Biochemist: The target is a phosphotransferase family protein from Priestia megaterium, possibly just one domain: MGRLLAGIHDAKCPEQLVSEHPWIHRTLQEAQYNLTHYQVDGNQQLLKQLQKQNMICRKEVLIHGDYTIDNVLVHDGRITAVIDWSGGTCGDARYDMALAVRFEGGIFTGKERAAFFKGYGKQISQHEFCYFAEGLYEFF

The binder is a nanobody, numbered sequentially along its chain, and starts as: DVQLQESGGGLVQAGGSLRLSCAASGSIDSYIMVGWWRQAPGKEREFVARIFLGAYIKLADSVKGRFTISIDSAENTLALQMNRLKPEDTAVYYCFAVDYDLYWGQGTQVTVSS

Backbone model:
């Protein structure tokens, strides 16, 4: 999964998806919209706390937007497809990375996560993981 | 460097209760996430409960309704109240905290006899 995601993030982001507003700010606005109009796992208190975190904007790349194990198809031990691109946009690579290693428990640990980041070529912090995988994701 | 120390483990009969405590060297309110994982003999470490951003609580399905997680800001401790304990709750319980990095306590043994 890690090497494949690195390839996605190396692809040029289509101009049609480029926005003048940072992805993190746009995504927090979408989280508020979803909280108001849909059933989501997050709540208003969590969203206020995420807005208070001063998450630094990063260079935006093409992201999947829901890069979880459920959206990766495997045949004979090989990845054959990545599905559910409805969230694809120009955005923060850390979001995809956090979702890729997301598991029950609020943190990432273990050999599978280490292998993912080795294949990707770069790691996120536990703080970044918590923000994206345990916080922001709760609204999508 | 964050130091975490668990206490309150022990031997208890099924149906009983224990309260675990985790003392932190830094302000426990400053961590983005605090919580508990456990490891039974011969198994991988598994999630029990956590508090995200001081307020957003999640528990594992296997402990929901029986365990309660809380922060005592005055004592600077994280607590896990474990009620209606079952033999399958037998494990070493580890406190964790996340600031930039992940920190673990040394663990406290909980043994639930039938």
């Amino acid at each position: 999964m890690g090497r494949l995601l690195a390839g996605i993030h190396d692809a040029k982001c289509p101009e049609q998806l480029v926005s003048e507003h940072p992805w993190i700010h746009r995504t927090l606005q979408e989280a508020q919209y979803n909280l108001t109009h849909y059933q989501v796992d997050g709540n208003q208190q969590l969203l206020k706390q995420l807005q208070k975190q001063n998450m630094i904007c990063r260079k935006e790349v093409l992201i999947h937007g829901d890069y979880t194990i459920d959206n990766v198809l495997v045949h004979d031990g090989r990845i054959t497809a990545v599905i559910d691109w409805s969230g694809g946009t120009c955005g923060d690579a850390r979001y995809d990375m956090a979702l890729a290693v997301r598991f029950e428990g609020g943190i990432f640990t273990g050999k599978e996560r280490a292998a993912f980041f080795k294949g990707y070529g770069k790691q996120i912090s536990q703080h970044e993981f918590c923000y994206f995988a345990e916080g922001l994701y709760e609204f999508f | 460097d964050v130091q975490l120390q668990e206490s309150g483990g022990g031997l208890v009969q099924a149906g009983g209760s224990l309260r675990l405590s985790c003392a932190a060297s830094g302000s426990i309110d400053s961590y983005i996430m605090v919580g508990w994982w456990r490891q039974a003999p011969g198994k991988e470490r598994e999630f029990v409960a956590r508090i995200f951003l001081g307020a957003y609580i999640k528990l594992a399905d296997s402990v929901k309704g029986r365990f309660t997680i809380s922060i005592d800001s005055a004592e600077n401790t994280l607590a896990l109240q474990m009620n209606r304990l079952k033999p399958e709750d037998t494990a070493v319980y580890y406190c964790f905290a996340v600031d930039y990095d992940l920190y673990w306590g040394q663990g406290t043994q909980v043994t639930v006899s039938s």

How does it sit?

Structural biologist: All the structures and binding effects here are calculated, and only experiments could confirm them. In CDR2, F52 and L53 rest on the target helix spanning L46 to Q53, and F52 also reaches the helix carrying C130 and E134. Binder R50 and K58 form salt bridges with target E134 and E138, respectively, while Y56 hydrogen-bonds to target E138 and the D41 backbone. I32 and M33 of CDR1 meet target C130. Framework residues and CDR3 gather around the target loop containing G105 and I107, and CDR3 also contacts target Q126.

Biochemist: What happens with L to F at position 102, in CDR3?

Structural biologist: It ranks far lower, so leucine stays. L102 lies against target I107 and Q126. The variant has no reliable predicted placement, so its contacts can't be compared, though a rigid ring may be too bulky here.

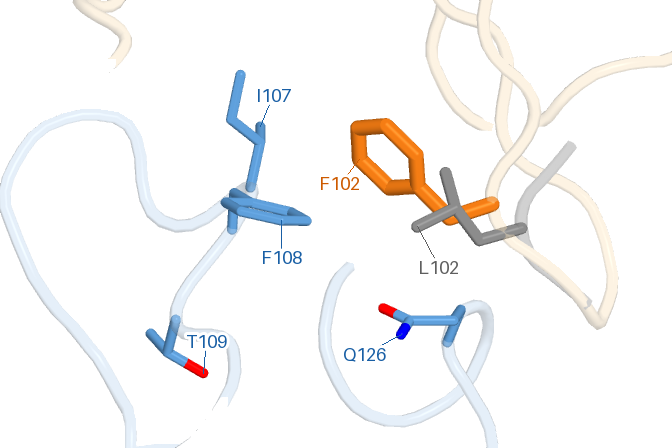
L to F at position 102, with the old side chain gray, the new one orange, and target I107, F108, T109 and Q126 blue. Each close-up shows one of several predicted models, with close polar atoms joined by dashes; the discussion ignores those that don't recur across predictions.

Biochemist: And I to T at position 57, together with D to E at position 99?

Structural biologist: That variant is superior by the score and becomes the parent sequence. Position 57 in CDR2 has no stable target contact either way, and both acids at position 99 in CDR3 only graze target H127. Binder I32 gains contact with target Y131, but the substituted residues' own contacts don't explain the result, and neither can be credited alone.

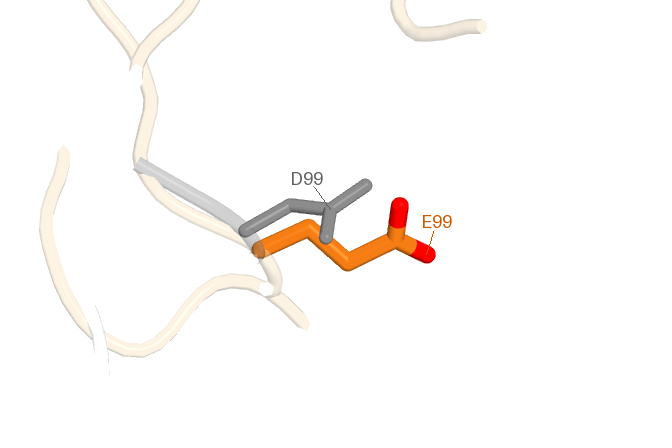
D to E at position 99, with no target residue near enough to draw.

Biochemist: What about Y to Q at position 100?

Structural biologist: It ranks about level, and tyrosine is kept. Both residues form backbone-to-backbone hydrogen bonds with target Q126 and H127, while packing shifts from target S125 to H127. This CDR3 position seems to work mainly through its backbone, which glutamine supplies equally well.

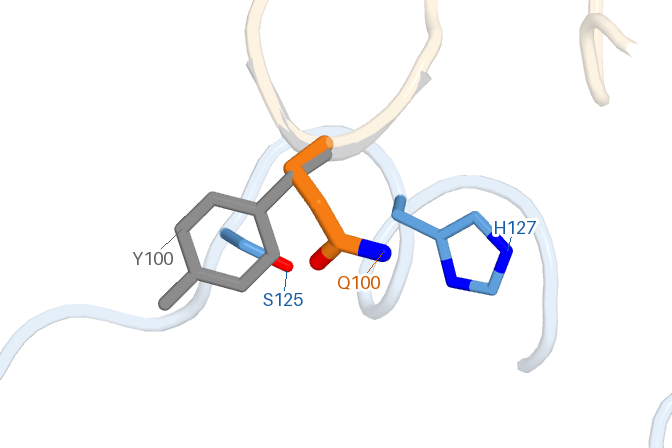
Y to Q at position 100, beside target S125 and H127.

Biochemist: How does A to V at position 55 fare?

Structural biologist: It gives a predicted gain and joins the parent sequence. Alanine at this CDR2 position touches target Q45, whereas valine reaches both Q45 and Q49, one helical turn apart. Its extra methyl groups plausibly cover more of the helix, although binder Y100 loses contact with target S125.

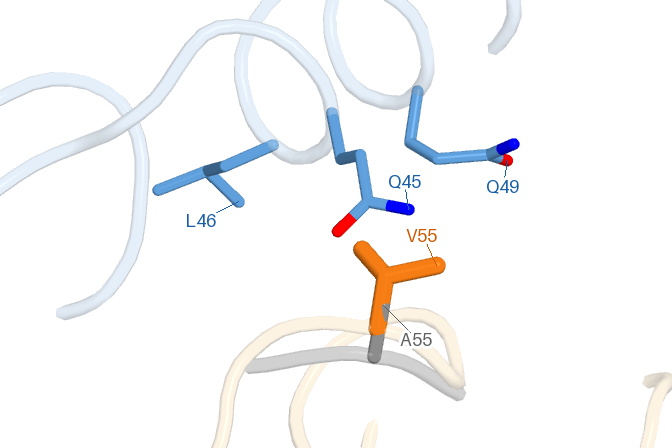
A to V at position 55, with target Q45, L46 and Q49.

Biochemist: What does L to Y at position 102 do?

Structural biologist: It causes a large predicted loss, and leucine remains. Tyrosine keeps target I107 and Q126 and adds T109. However, binder W37 loses its hydrogen bond to the target G105 backbone, and target H127 loses both its packing with binder V98 and its backbone bond with Y100. Fitting the ring in probably displaces its neighbors.

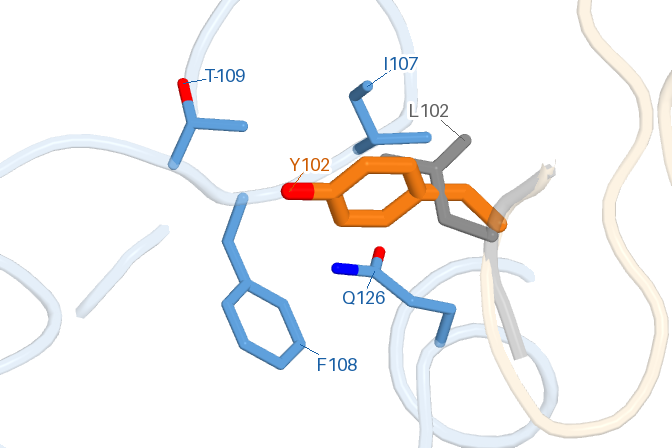
L to Y at position 102, near target I107, F108, T109 and Q126.

Biochemist: And V to L at position 98, also in CDR3?

Structural biologist: That underperforms in silico, so valine stays. Valine touches target Q126, H127 and C130, but leucine retains only Q126. Binder I32 also loses target Y131, F52 loses target L50, and W37 loses its bond to target G105. The longer side chain appears to fit poorly where compact valine nestles against the helix.

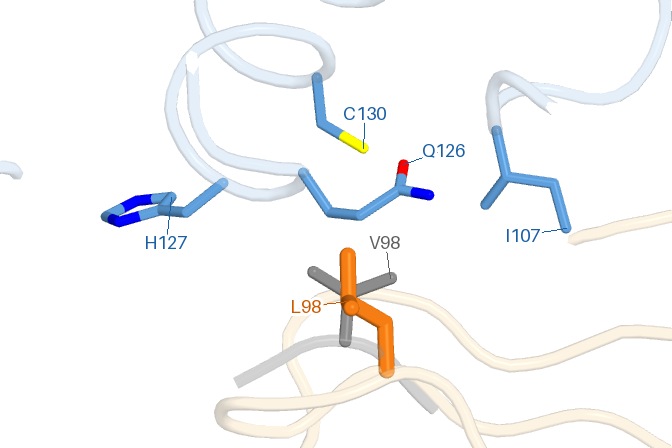
V to L at position 98, among target I107, Q126, H127 and C130.

Biochemist: In CDR1, what comes of I to Q at position 32?

Structural biologist: The calculation finds little difference, and isoleucine is retained. Isoleucine lies against target H127, C130 and Y131. Glutamine concentrates on H127, adding hydrogen bonds to its side chain and backbone, while binder Y100 loses its backbone bond with target Q126. The new polar contacts may roughly repay the losses.

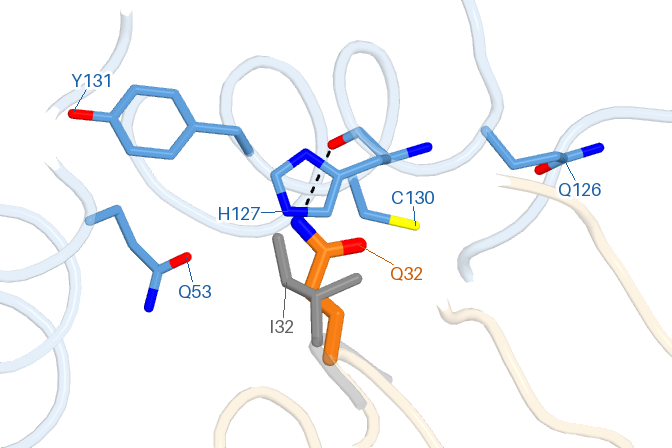
I to Q at position 32, with target Q53, Q126, H127, C130 and Y131.

Biochemist: What about F to L at position 52, in CDR2?

Structural biologist: It outperforms the parent sequence in silico and is carried forward. Phenylalanine touches target L46, L50, C130, E134 and G135, and leucine keeps just L46, C130 and E134. Contacts alone don't explain the gain. Perhaps a smaller, more flexible hydrophobic side chain bridges the two helices with less strain.

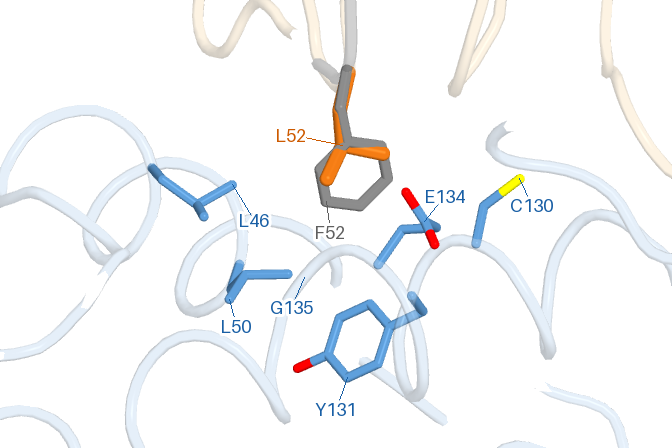
F to L at position 52, amid target L46, L50, C130, Y131, E134 and G135.

Biochemist: How does I to L at position 32 compare?

Structural biologist: It is inferior by the score, so isoleucine stays. Leucine holds target H127 and C130 but loses Y131, and binder L52 loses target C130. Glutamine also gives up Y131, without a penalty, so the difference may be that leucine offers no hydrogen bonds in exchange.

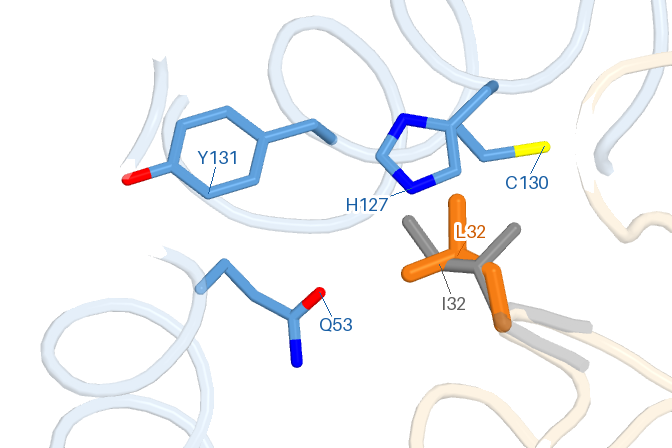
I to L at position 32, near target Q53, H127, C130 and Y131.

Biochemist: What of R to G at position 50, combined with F to V at position 96?

Structural biologist: The pair ranks lower, and neither is kept. Glycine removes the CDR2 salt bridge to target E134, and valine in CDR3 no longer reaches target I107. Binder M33 and W37 lose packing too. Binder K58 picks up target E134 and E99 gains a backbone bond with target H127, apparently without making up the deficit. Either substitution could be responsible, or both.

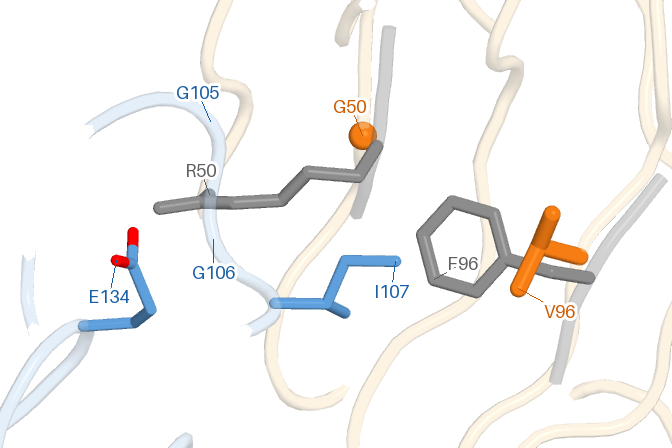
R to G at position 50 and F to V at position 96, with target G105, G106, I107 and E134.

Biochemist: And Y to D at position 56, with D to T at position 101?

Structural biologist: The calculation disfavors this variant, leaving the parent sequence unchanged. Y56 spreads over target G42, N43, L46 and E138, hydrogen-bonding to E138 and the D41 backbone. Aspartate keeps L46 and bonds to N43, but puts a negative charge near E138. Position 101 only brushes target Q126 either way. Elsewhere, binder V55 gains a contact, while M33 and Y100 each give one up. Repulsion and the missing ring are plausible causes, though the substitutions aren't separated.

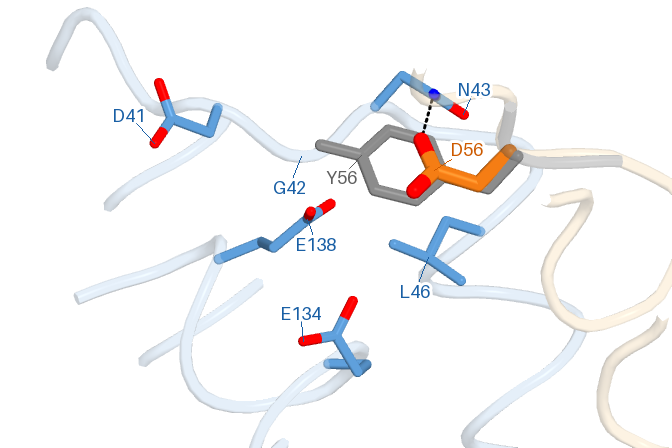
Y to D at position 56, with target D41, G42, N43, L46, E134 and E138.

Biochemist: What follows from L to V at position 53?

Structural biologist: The predicted loss is large, and leucine stays. This CDR2 leucine lies along target Q49, L50 and Q53. Shorter valine may fail to span that stretch of helix, but the variant can't be placed with confidence, so that remains a guess.

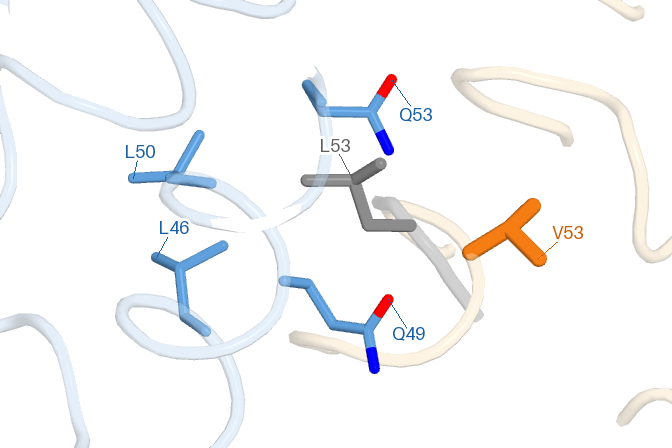
L to V at position 53, overlaid on the parent's pose, with target L46, Q49, L50 and Q53.

Biochemist: What about D to L at position 101, in CDR3?

Structural biologist: It is roughly tied by the score, so aspartate remains. The marginal contact with target Q126 disappears, and binder W37 gains one with target F103. Since exchanging a charge for a hydrophobic group matters so little, this side chain probably contributes little to the interface.

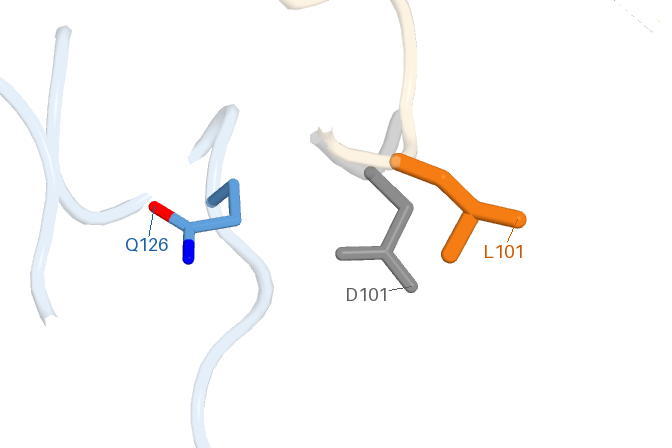
D to L at position 101, beside target Q126.

Biochemist: How about I to Y at position 32, plus Y to A at position 56?

Structural biologist: Together they underperform in silico and are dropped. Y32 keeps isoleucine's partners and adds target Q53, but A56 retains only target L46, with no hydrogen bonds. Binder L52 loses target C130 and L53 loses target L50 and Q53, though V55 gains target L46. CDR2 seems less well seated, which could stem from either substitution.

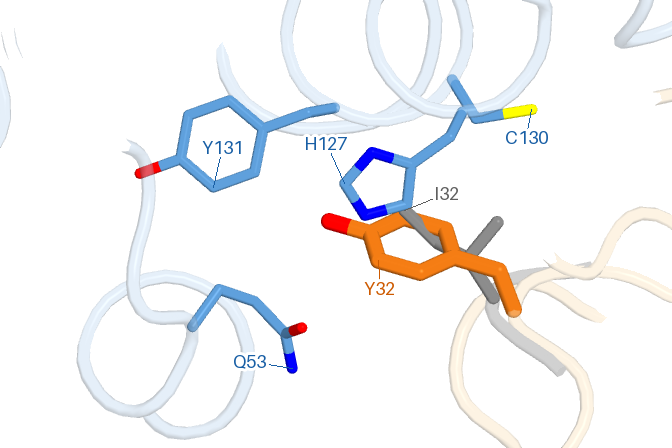
I to Y at position 32, with target Q53, H127, C130 and Y131.

Biochemist: And L to W at position 102?

Structural biologist: It is strongly disfavored by the calculation, so leucine is retained. Tryptophan touches and hydrogen-bonds to target Q126 but loses I107. Binder M33 parts from target G106 and E134, and W37 loses its bond to target G105. With phenylalanine and tyrosine also ranking far lower, this site appears too tight for aromatic rings.

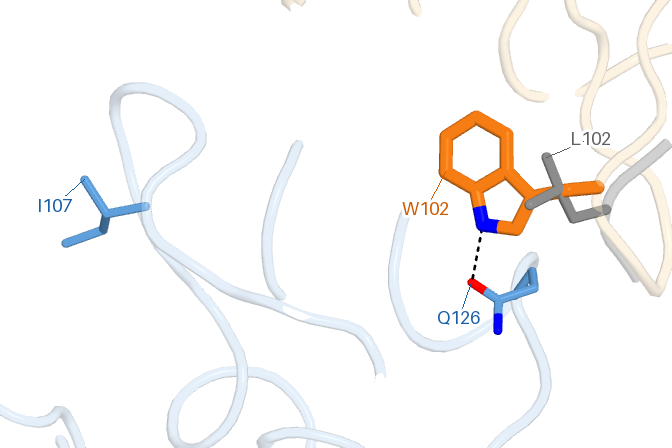
L to W at position 102, near target I107 and Q126.

Biochemist: What happens with L to F at position 52 and D to S at position 101?

Structural biologist: That variant ranks lower and isn't adopted. Phenylalanine regains target L50 and G135, while serine, like aspartate, only skims target Q126. The result agrees with the earlier preference for leucine at position 52, although serine's share is unknown.

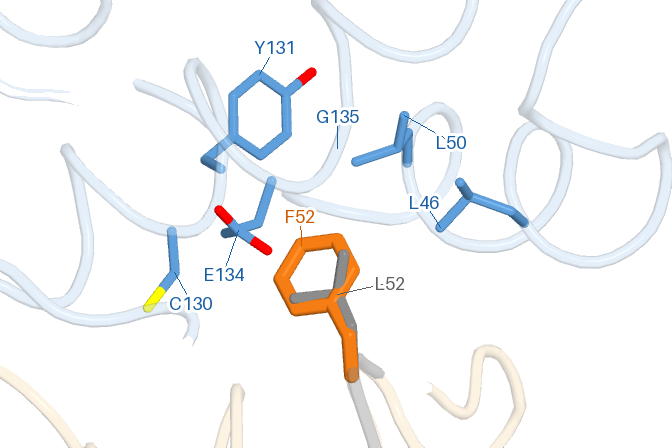
L to F at position 52, amid target L46, L50, C130, Y131, E134 and G135.

Biochemist: What does K to R at position 58 do?

Structural biologist: The ranking is essentially unchanged, and lysine stays. This CDR2 salt bridge moves from target E138 to E134, while either residue sits near the like charge of target R102. One ion pair seems to replace another.

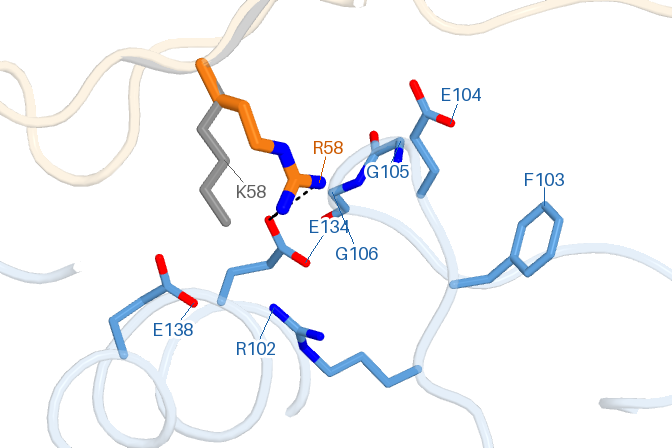
K to R at position 58, with target R102 through G106, E134 and E138.

Biochemist: Which design is best overall?

Structural biologist: The one combining F to L at position 52, A to V at position 55, I to T at position 57 and D to E at position 99. It ranks far higher than the start, with a confidently predicted interface: DVQLQESGGGLVQAGGSLRLSCAASGSIDSYIMVGWWRQAPGKEREFVARILLGVYTKLADSVKGRFTISIDSAENTLALQMNRLKPEDTAVYYCFAVEYDLYWGQGTQVTVSS

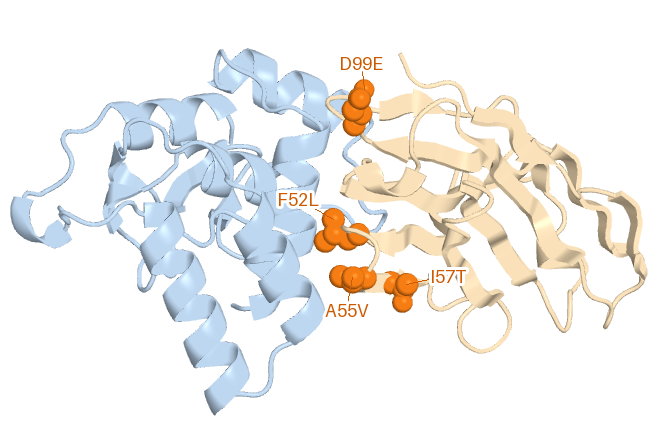
The whole final complex, with the target pale blue, the binder pale orange, and side chains that differ from the start as orange spheres.

Biochemist: So what does this target want from a binder?

Structural biologist: The predictions favor carefully sized aliphatic side chains on its helices: leucine at binder positions 52 and 53, valine at 55 and 98, and isoleucine at 32, where glutamine does about as well. Around target I107, they favor leucine at 102, alongside binder W37, F96 and W104.

Facing target E134 and E138, the preferred design keeps R50, a hydrogen-bonding tyrosine at 56 and a positive charge at 58, although the evidence for R50, Y56 and F96 comes from paired substitutions. Binder position 100 appears to need mainly its backbone, and 101 looks tolerant.

The predictions argue against aromatic rings at 102, leucine at 32 or 98, valine at 53 and, more tentatively, an acid at 56. Touching more target residues doesn't ensure a higher rank, and they tend to favor side chains that fit while leaving their neighbors' contacts largely intact.